Side-Chain Chemistry on a Helical Minibinder for the RuvC Resolvase

The target was the Holliday junction resolvase RuvC from a Bacteroidota bacterium, an enzyme that cuts four-way DNA junctions. The site posed a mixed chemical problem. Target residues Phe111, Val122, Phe127, Leu158, Tyr161 and Tyr162 offered nonpolar and aromatic surface, which favors close-fitting greasy side chains. Beside them lay two acids, Glu118 and Glu126, a basic Arg28, and a loop, Gly112 to Val114, with exposed backbone. A binder had to fill the greasy part without leaving the charges badly matched.

Nothing here was measured at the bench: the structures and the effects on binding were all computed.

Target sequence: MPKPKNNLVFSVYPNSSGFGFVYMAGPRKLIDFGSVRISPINNRKVMDRIKKAIEYFQPLILVVQDPKGRTSRTGKRVKRLISNISKYATQNNLTVTQYSRDRIREVFEQFGVVTKYEISQVLITEFKELERKSPKPRKLWTSEDRNMAIFDALSLALTWYYLNE

The starting binder was an 87-residue minibinder that met the target mainly through its second helix, with help from the first.

Starting binder sequence: SLREKLASKIREVAKSIREDPNFNLSSRKQVIALAAVYFDLAFGPKIADKELHRESLEELRELARKEGNEKRAEAISEAIELLDKIQ

In the starting model, binder residues Ile32, Ala35, Ala36, Phe39, Ala42 and Phe43 packed along the site. Binder Tyr38 packed there too and hydrogen-bonded to target Tyr162. Binder Arg18 and Arg28 paired with target Glu118, and binder Asp40 paired with target Arg28. Each variant below was built on the running best at that point.

1. The first variant combined A14S, R28S, A35E and Y38F. On this prediction, the four replacements together made binding much weaker, and the starting design remained the running best. Beforehand, binder Arg28 had paired with target Glu118, Ala35 had packed on Phe111 and Val122, and Tyr38 had hydrogen-bonded to Tyr162; Ala14 had only grazed Gly112. The variant could not be placed reliably on the target, so its new contacts are unknown. One plausible reason is that A35E put a charge against a nonpolar surface, but the four effects cannot be separated.

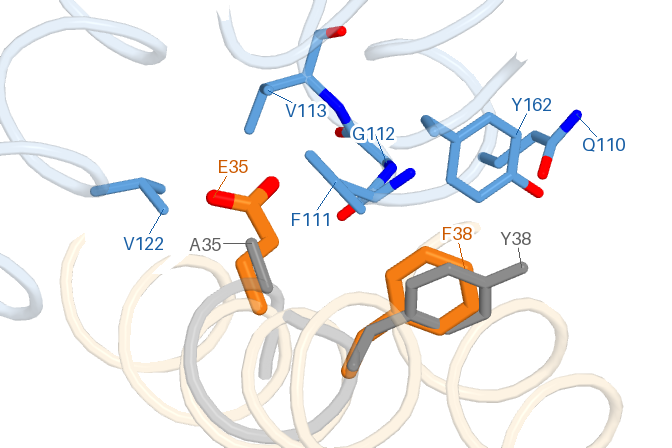
Close-up of A35E and Y38F on the binder (old side chains gray, new ones orange), with target residues Gln110, Phe111, Gly112, Val113, Val122 and Tyr162 in blue. The close-ups each come from a single predicted structure, whose polar contacts are dashed; the text follows the consensus of the predictions, so the two can differ.

2. The second variant carried I32A, A35T, D40E and A42M. For this variant, the predicted strength of binding shrank greatly, and the running best stood. Binder Ile32 had packed on target Gln121 and Val122, Ala35 on Phe111 and Val122, and Ala42 on Tyr162, while Asp40 had paired with Arg28. The model gave no trustworthy placement for the new side chains. The shorter Ala32 probably offered less nonpolar surface, though any of the other three replacements could have contributed.

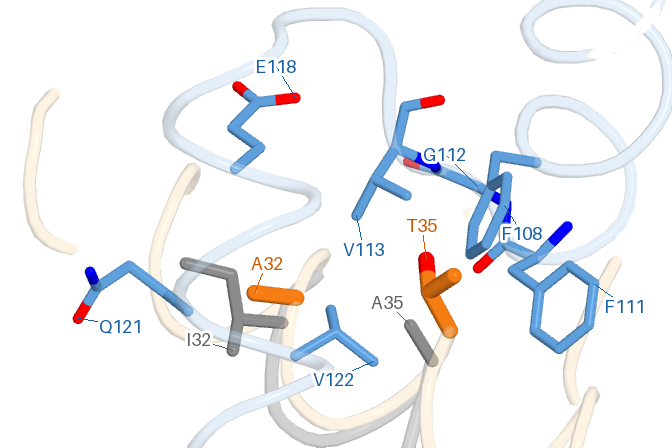
Close-up of I32A and A35T, with the variant laid onto the earlier design's pose, near target residues Phe108, Phe111, Gly112, Val113, Glu118, Gln121 and Val122.

3. Next came R11L, A35G, F39Y and A42V. In this variant, recognition of the target was predicted to be poorer than in the running best, which was kept. Here the model did settle. Binder Leu11 packed on target Gln110 and Phe111, where Arg11 had made only slight contact, and Tyr39 kept all of Phe39's packing while adding a hydrogen bond to the backbone of Pro27. Val42 still packed on Tyr162. Against these, Gly35 only skimmed Phe111 and Val122, binder Arg18 lost its hydrogen bond to the Gly112 backbone, and Phe43 lost Leu158. The losses perhaps outweighed the gains.

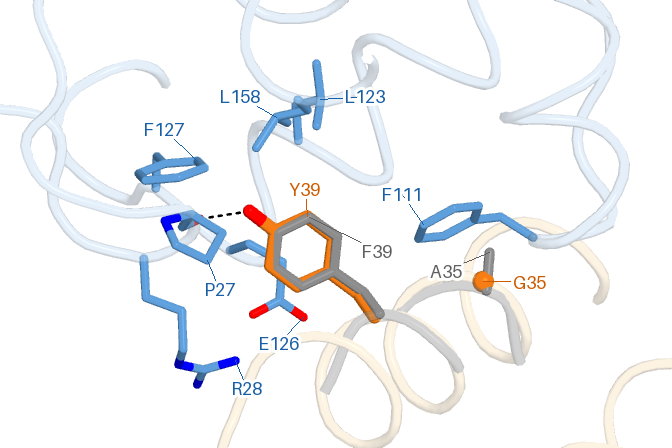
Close-up of A35G and F39Y, with target residues Pro27, Arg28, Phe111, Leu123, Glu126, Phe127 and Leu158.

4. R28N, I32M, F39K and D40Y were then tried together. The combined change seemed, by prediction, to hurt binding badly, so the running best was unchanged. Binder Phe39 had packed on target Phe111, Glu126, Phe127 and Leu158; Arg28 had paired with Glu118, and Asp40 with target Arg28. No dependable pose emerged to show what replaced these contacts. A likely contributor was F39K, which exchanged an aromatic ring for a charged chain in a largely nonpolar setting, but the variant did not isolate it.

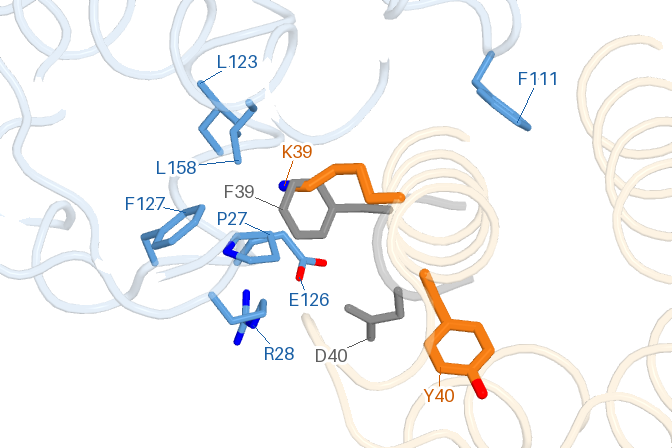
Close-up of F39K and D40Y, with target residues Pro27, Arg28, Phe111, Leu123, Glu126, Phe127 and Leu158.

5. The fifth variant made a single replacement, F43L. With F43L in the sequence, affinity was predicted to be much lower, and the running best was retained. Binder Phe43, near the end of helix 2, had packed on five target residues: Pro27, Phe111, Leu158, Tyr161 and Tyr162. Where Leu43 would sit could not be modelled with confidence. Leucine is also nonpolar, so greasiness alone was evidently not enough; the inference is that the larger, aromatic side chain suited this aromatic-rich surface better.

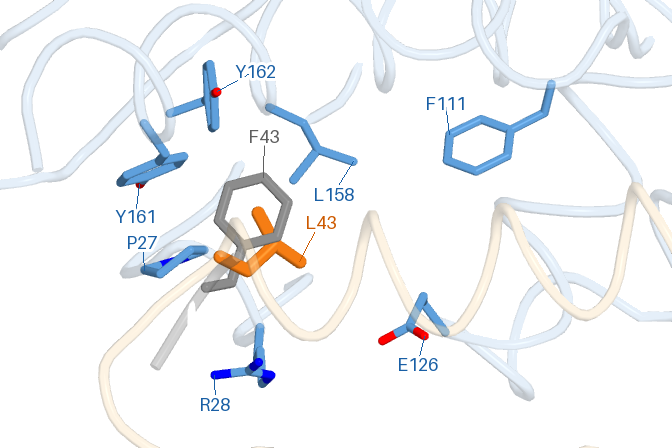
Close-up of F43L, with target residues Pro27, Arg28, Phe111, Glu126, Leu158, Tyr161 and Tyr162.

6. L25D and A36I were introduced together. Incorporating the pair was predicted to boost affinity, and this variant became the running best. Binder residue 25 touched nothing steadily on the target before or after. At position 36, Ala had packed on target Thr125 alone, whereas Ile packed on both Val122 and Thr125. Binder Ile32 and Ala35 gave up their own packing on Val122 in exchange. The larger nonpolar side chain at 36 probably helped, although L25D was never tested apart from it.

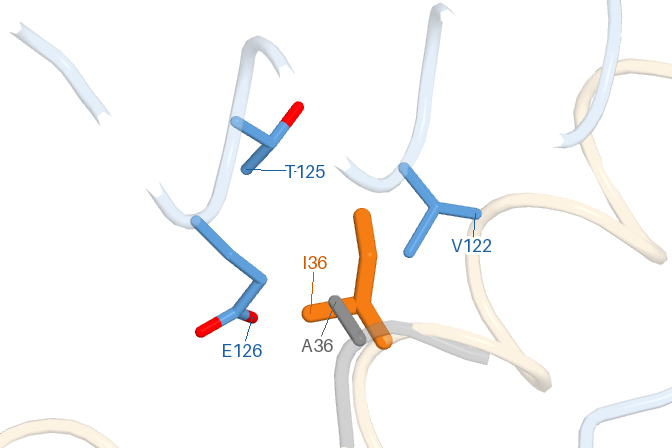
Close-up of A36I, with target residues Val122, Thr125 and Glu126.

7. The next variant made one replacement, L60I, in helix 3. On this prediction, L60I made binding stronger, and it was carried forward into the running best. Neither Leu60 nor Ile60 had any steady contact with the target, so the interface does not explain the gain. Both side chains are nonpolar and similar in size, and any benefit must have been indirect.

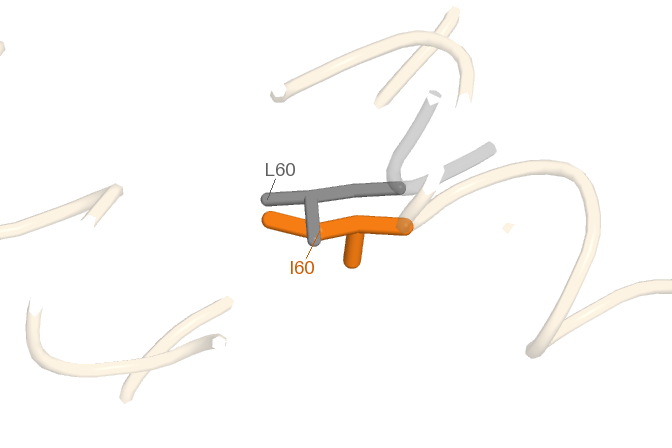
Close-up of L60I in helix 3 of the binder, where no target residue is close enough to be drawn.

8. R28N, V31L, D40W and A42Y were combined on the new running best. For this variant, the predicted strength of binding shrank greatly, and none of the four was kept. Binder Arg28 had by now packed on target Tyr117 as well as Glu118, with which it also paired. Val31 had lightly touched Gly112 and Val113, Asp40 had paired with Arg28, and Ala42 had packed on Tyr162. The variant's pose was too uncertain to read. Asn28 could not have kept the charge pairing with Glu118, which may be part of the loss; three bulkier side chains arrived at the same time.

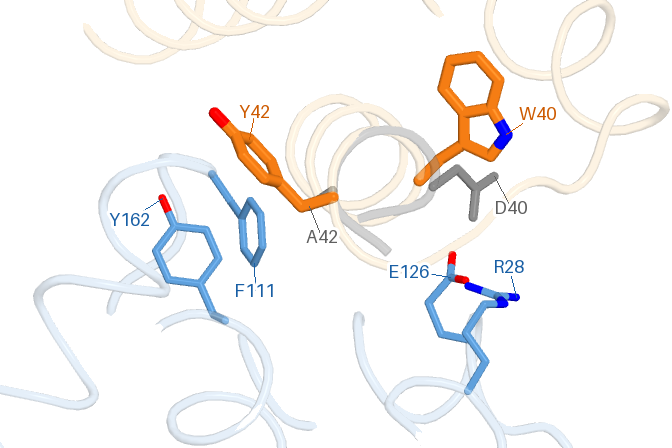
Close-up of D40W and A42Y, with target residues Arg28, Phe111, Glu126 and Tyr162.

9. D84E was tested alone in helix 4. In this variant, recognition of the target was predicted to be about equal to that of the running best, which was left as it was. Neither Asp84 nor Glu84 met the target steadily. The replacement kept the negative charge and added only a little length, so a near-neutral result away from the interface is unsurprising.

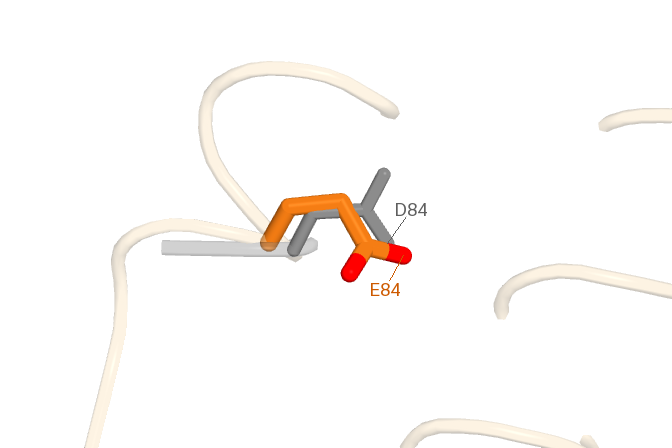
Close-up of D84E in helix 4 of the binder, where no target residue is close enough to be drawn.

10. R11Q, R18K, I32S and L34V followed as a group. Together these changes seemed, by prediction, to hurt binding severely, and the running best was kept. Binder Arg18 had done three jobs: a hydrogen bond to the backbone of target Gly112, packing on Val114 and a salt bridge with Glu118. Ile32 had packed on Glu118 and Gln121, Arg11 on Gln110, and Leu34 had brushed Phe111. The replacements had no reliably modelled position. I32S substituted a small polar side chain for a nonpolar one, a plausible but unproven share of the damage.

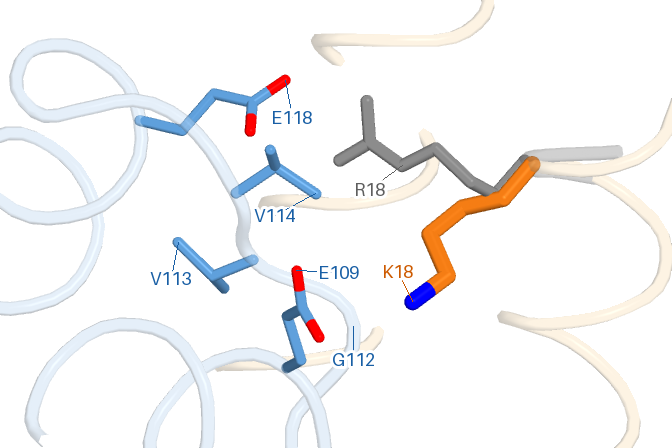
Close-up of R18K, with target residues Glu109, Gly112, Val113, Val114 and Glu118.

11. V31T was tried by itself. With V31T in the sequence, affinity was predicted to be much lower, and Val31 stayed. Its contact with target Gly112 and Val113 had been slight, and the variant's own contacts could not be modelled dependably. Threonine is close to valine in size but carries a hydroxyl group, so added polarity is the likeliest culprit. The few contacts Val31 made do not account for so large an effect.

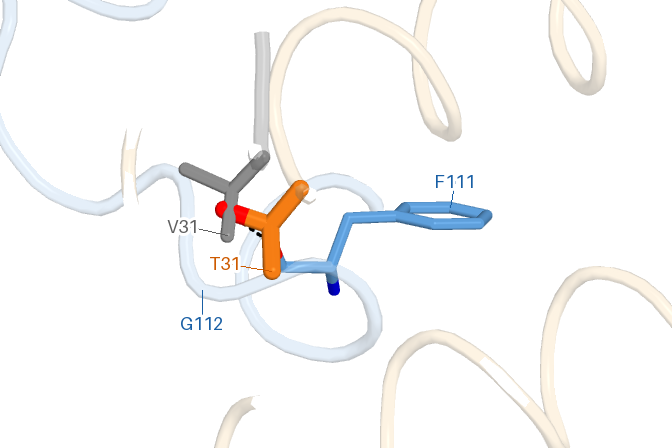
Close-up of V31T, with target residues Phe111 and Gly112.

12. F39Y returned, this time paired with F43N. Incorporating the two was predicted to reduce affinity sharply, and both phenylalanines remained in the running best. Binder Phe39 had packed on target Arg28, Phe111, Glu126, Phe127 and Leu158, and Phe43 on Pro27, Phe111, Leu158, Tyr161 and Tyr162. The pair could not be positioned convincingly. Asn43 was smaller, polar and not aromatic, a poor match for that surface; F43L alone had already been costly, but the share due to F39Y stayed unresolved.

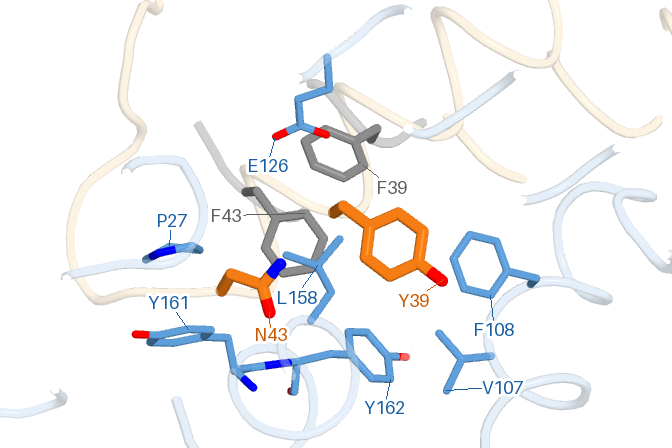
Close-up of F39Y and F43N, with target residues Pro27, Val107, Phe108, Glu126, Leu158, Tyr161 and Tyr162.

13. L34H was a lone replacement in helix 2. On this prediction, L34H made binding much weaker, and Leu34 was retained. This variant did yield a readable model, in which His34 grazed target Phe111 just as lightly as Leu34 had. The listed contacts therefore do not explain the drop. Histidine is more polar than leucine, which may have suited this position poorly.

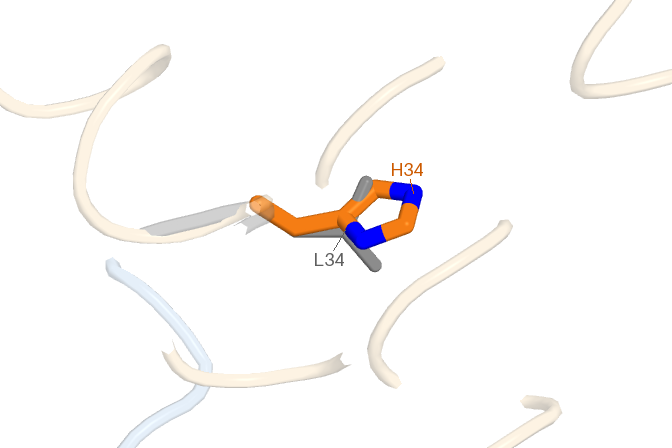
Close-up of L34H in helix 2 of the binder, where no target residue is close enough to be drawn.

14. I32L, also alone, exchanged one nonpolar side chain for another with the same number of atoms. For the I32L variant, the predicted strength of binding shrank greatly, and Ile32 was kept. Leu32 still packed on target Glu118 and Gln121, as Ile32 had, while neighboring binder residue Ala35 lost its packing on Val113. The side chain's shape, rather than its polarity, was perhaps what mattered, though one lost contact is thin evidence for so large a fall.

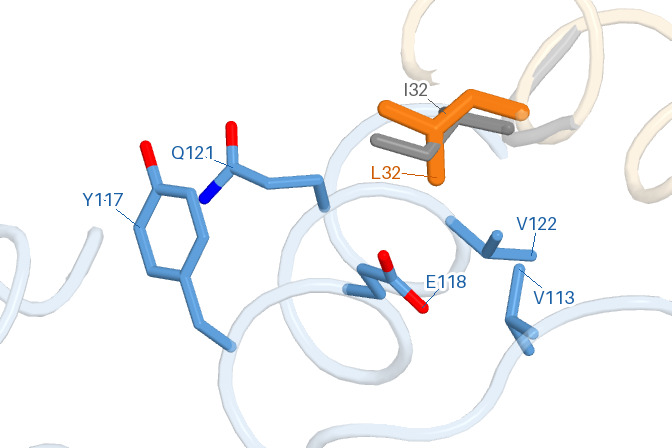
Close-up of I32L, with target residues Val113, Tyr117, Glu118, Gln121 and Val122.

15. R18H and D40W were made together. In this variant, recognition of the target was predicted to be far poorer than in the running best, which did not change. Binder Arg18 had bonded to the Gly112 backbone, packed on Val114 and paired with target Glu118; Asp40 had paired with target Arg28 while sitting uncomfortably close to Glu126, a like charge. Neither new side chain could be located with confidence. Histidine is shorter than arginine and not reliably charged, so a weakened link to Glu118 is a reasonable inference, but D40W may have done as much harm.

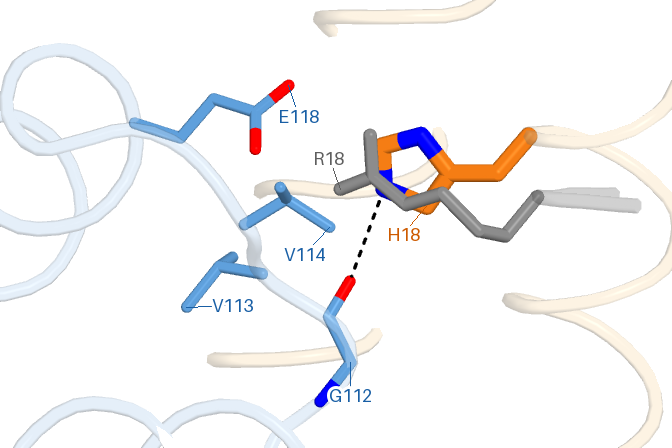
Close-up of R18H, with target residues Gly112, Val113, Val114 and Glu118.

16. D40R was combined with L52K, E55K and I76T. The group of changes seemed, by prediction, to help, and all four entered the running best. Binder Asp40 had paired with target Arg28 but lain near the like charge of Glu126. Arg40 instead packed on Glu126 and formed a salt bridge with it, while binder Phe39 lost its packing on target Arg28. Residues 52, 55 and 76 had no steady target contact before or after. Turning a repulsion into an attraction at Glu126 probably contributed, but the other three replacements cannot be excluded.

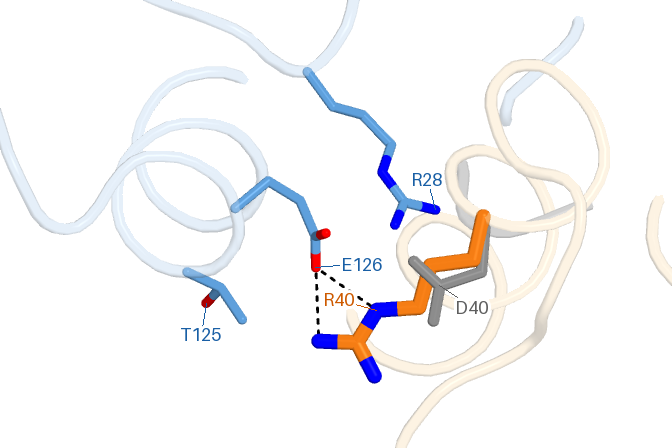
Close-up of D40R, with target residues Arg28, Thr125 and Glu126.

17. A14I, N22D, Y38A and G44S were tried next. With these four in the sequence, affinity was predicted to be about unchanged, and the running best was not replaced. Binder Ile14 packed on target Gly112, which Ala14 had only grazed. Ala38 kept packing on Phe111 but lost Gln110 and Tyr162, including the hydrogen bond to Tyr162. Ala42 gained Phe111, while Ala35 lost both Phe111 and Val113. Asp22 made no steady contact, and Ser44 brushed target Arg28 as Gly44 had. Gains and losses may have roughly cancelled.

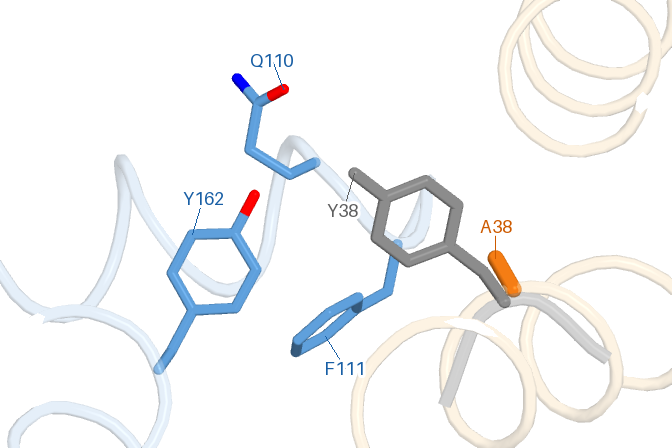
Close-up of Y38A, with target residues Gln110, Phe111 and Tyr162.

18. The last variant joined R11Q, A14E, R28P and R40K. Incorporating these four was predicted to reduce affinity greatly, and the running best stood. Binder Arg28 had packed on target Tyr117 and Glu118 and paired with the latter; Arg40 had packed on and paired with Glu126; Arg11 had packed on Gln110. The new arrangement was not modelled reliably. Proline generally disrupts a helix and could not replace arginine's charge, so R28P is a strong suspect, though not an isolated one.

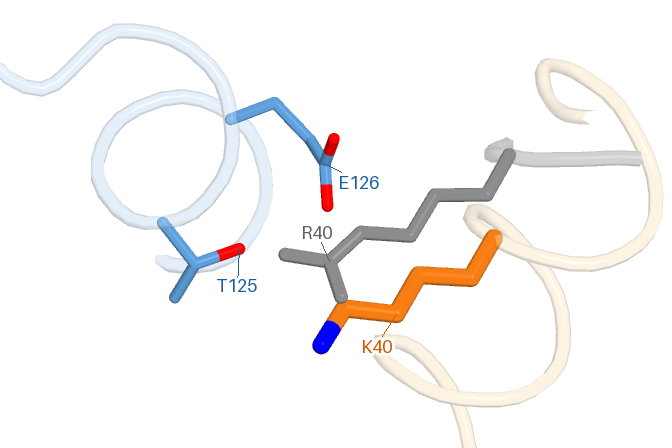
Close-up of R40K, with target residues Thr125 and Glu126.

The overall best was therefore the variant from the sixteenth round, carrying L25D, A36I, D40R, L52K, E55K, L60I and I76T. It was predicted to bind far better than the starting design, through a confidently modelled interface.

Final binder sequence: SLREKLASKIREVAKSIREDPNFNDSSRKQVIALAIVYFRLAFGPKIADKEKHRKSLEEIRELARKEGNEKRAEATSEAIELLDKIQ

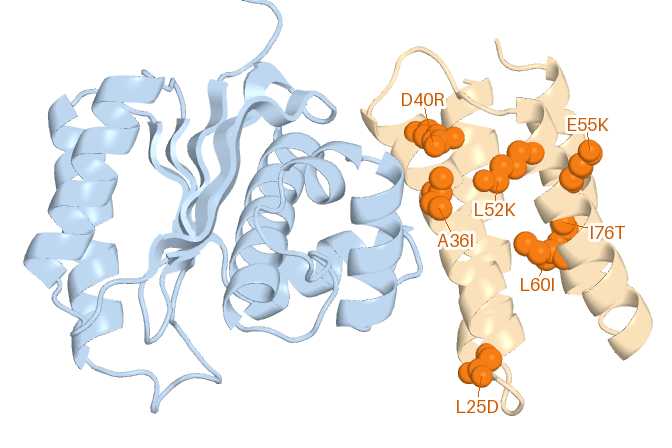
The whole final complex, with the target in pale blue, the binder in pale orange, and the side chains that differ from the start shown as orange spheres.

What this target wants from a binder, as far as the predictions go, is a second helix with a closely fitted nonpolar face and positive charge at its edges. The clearest evidence comes from single replacements. Position 43 favored phenylalanine, set among Pro27, Phe111, Leu158, Tyr161 and Tyr162 of the target; even leucine was costly. Position 32 favored isoleucine over leucine, and positions 31 and 34 favored valine and leucine over threonine and histidine, although their direct contacts were slight.

Other preferences are less certain because edits came together. Phenylalanine at 39 held a broad nonpolar contact, and no variant that replaced it did better. Isoleucine at 36 accompanied a gain. Small alanine at 35 was never improved upon by glutamate, threonine or glycine, nor alanine at 42 by methionine, valine or tyrosine. Tyrosine at 38 bonded to target Tyr162, yet a variant with alanine there held its own, so that bond may not be essential.

For charge, the predictions favor arginine at 18 and 28 facing Glu118, and arginine at 40 facing Glu126. Every variant that altered one of the first two fared worse, but always alongside other changes. Lysine at 18 or 40 also appeared only in poor combinations, so its own effect is unknown. The safest course is to avoid polar or shortened side chains on the greasy face, and acids close to Glu118 and Glu126. Changes away from the interface, such as L60I, can still matter, for reasons the contacts do not reveal.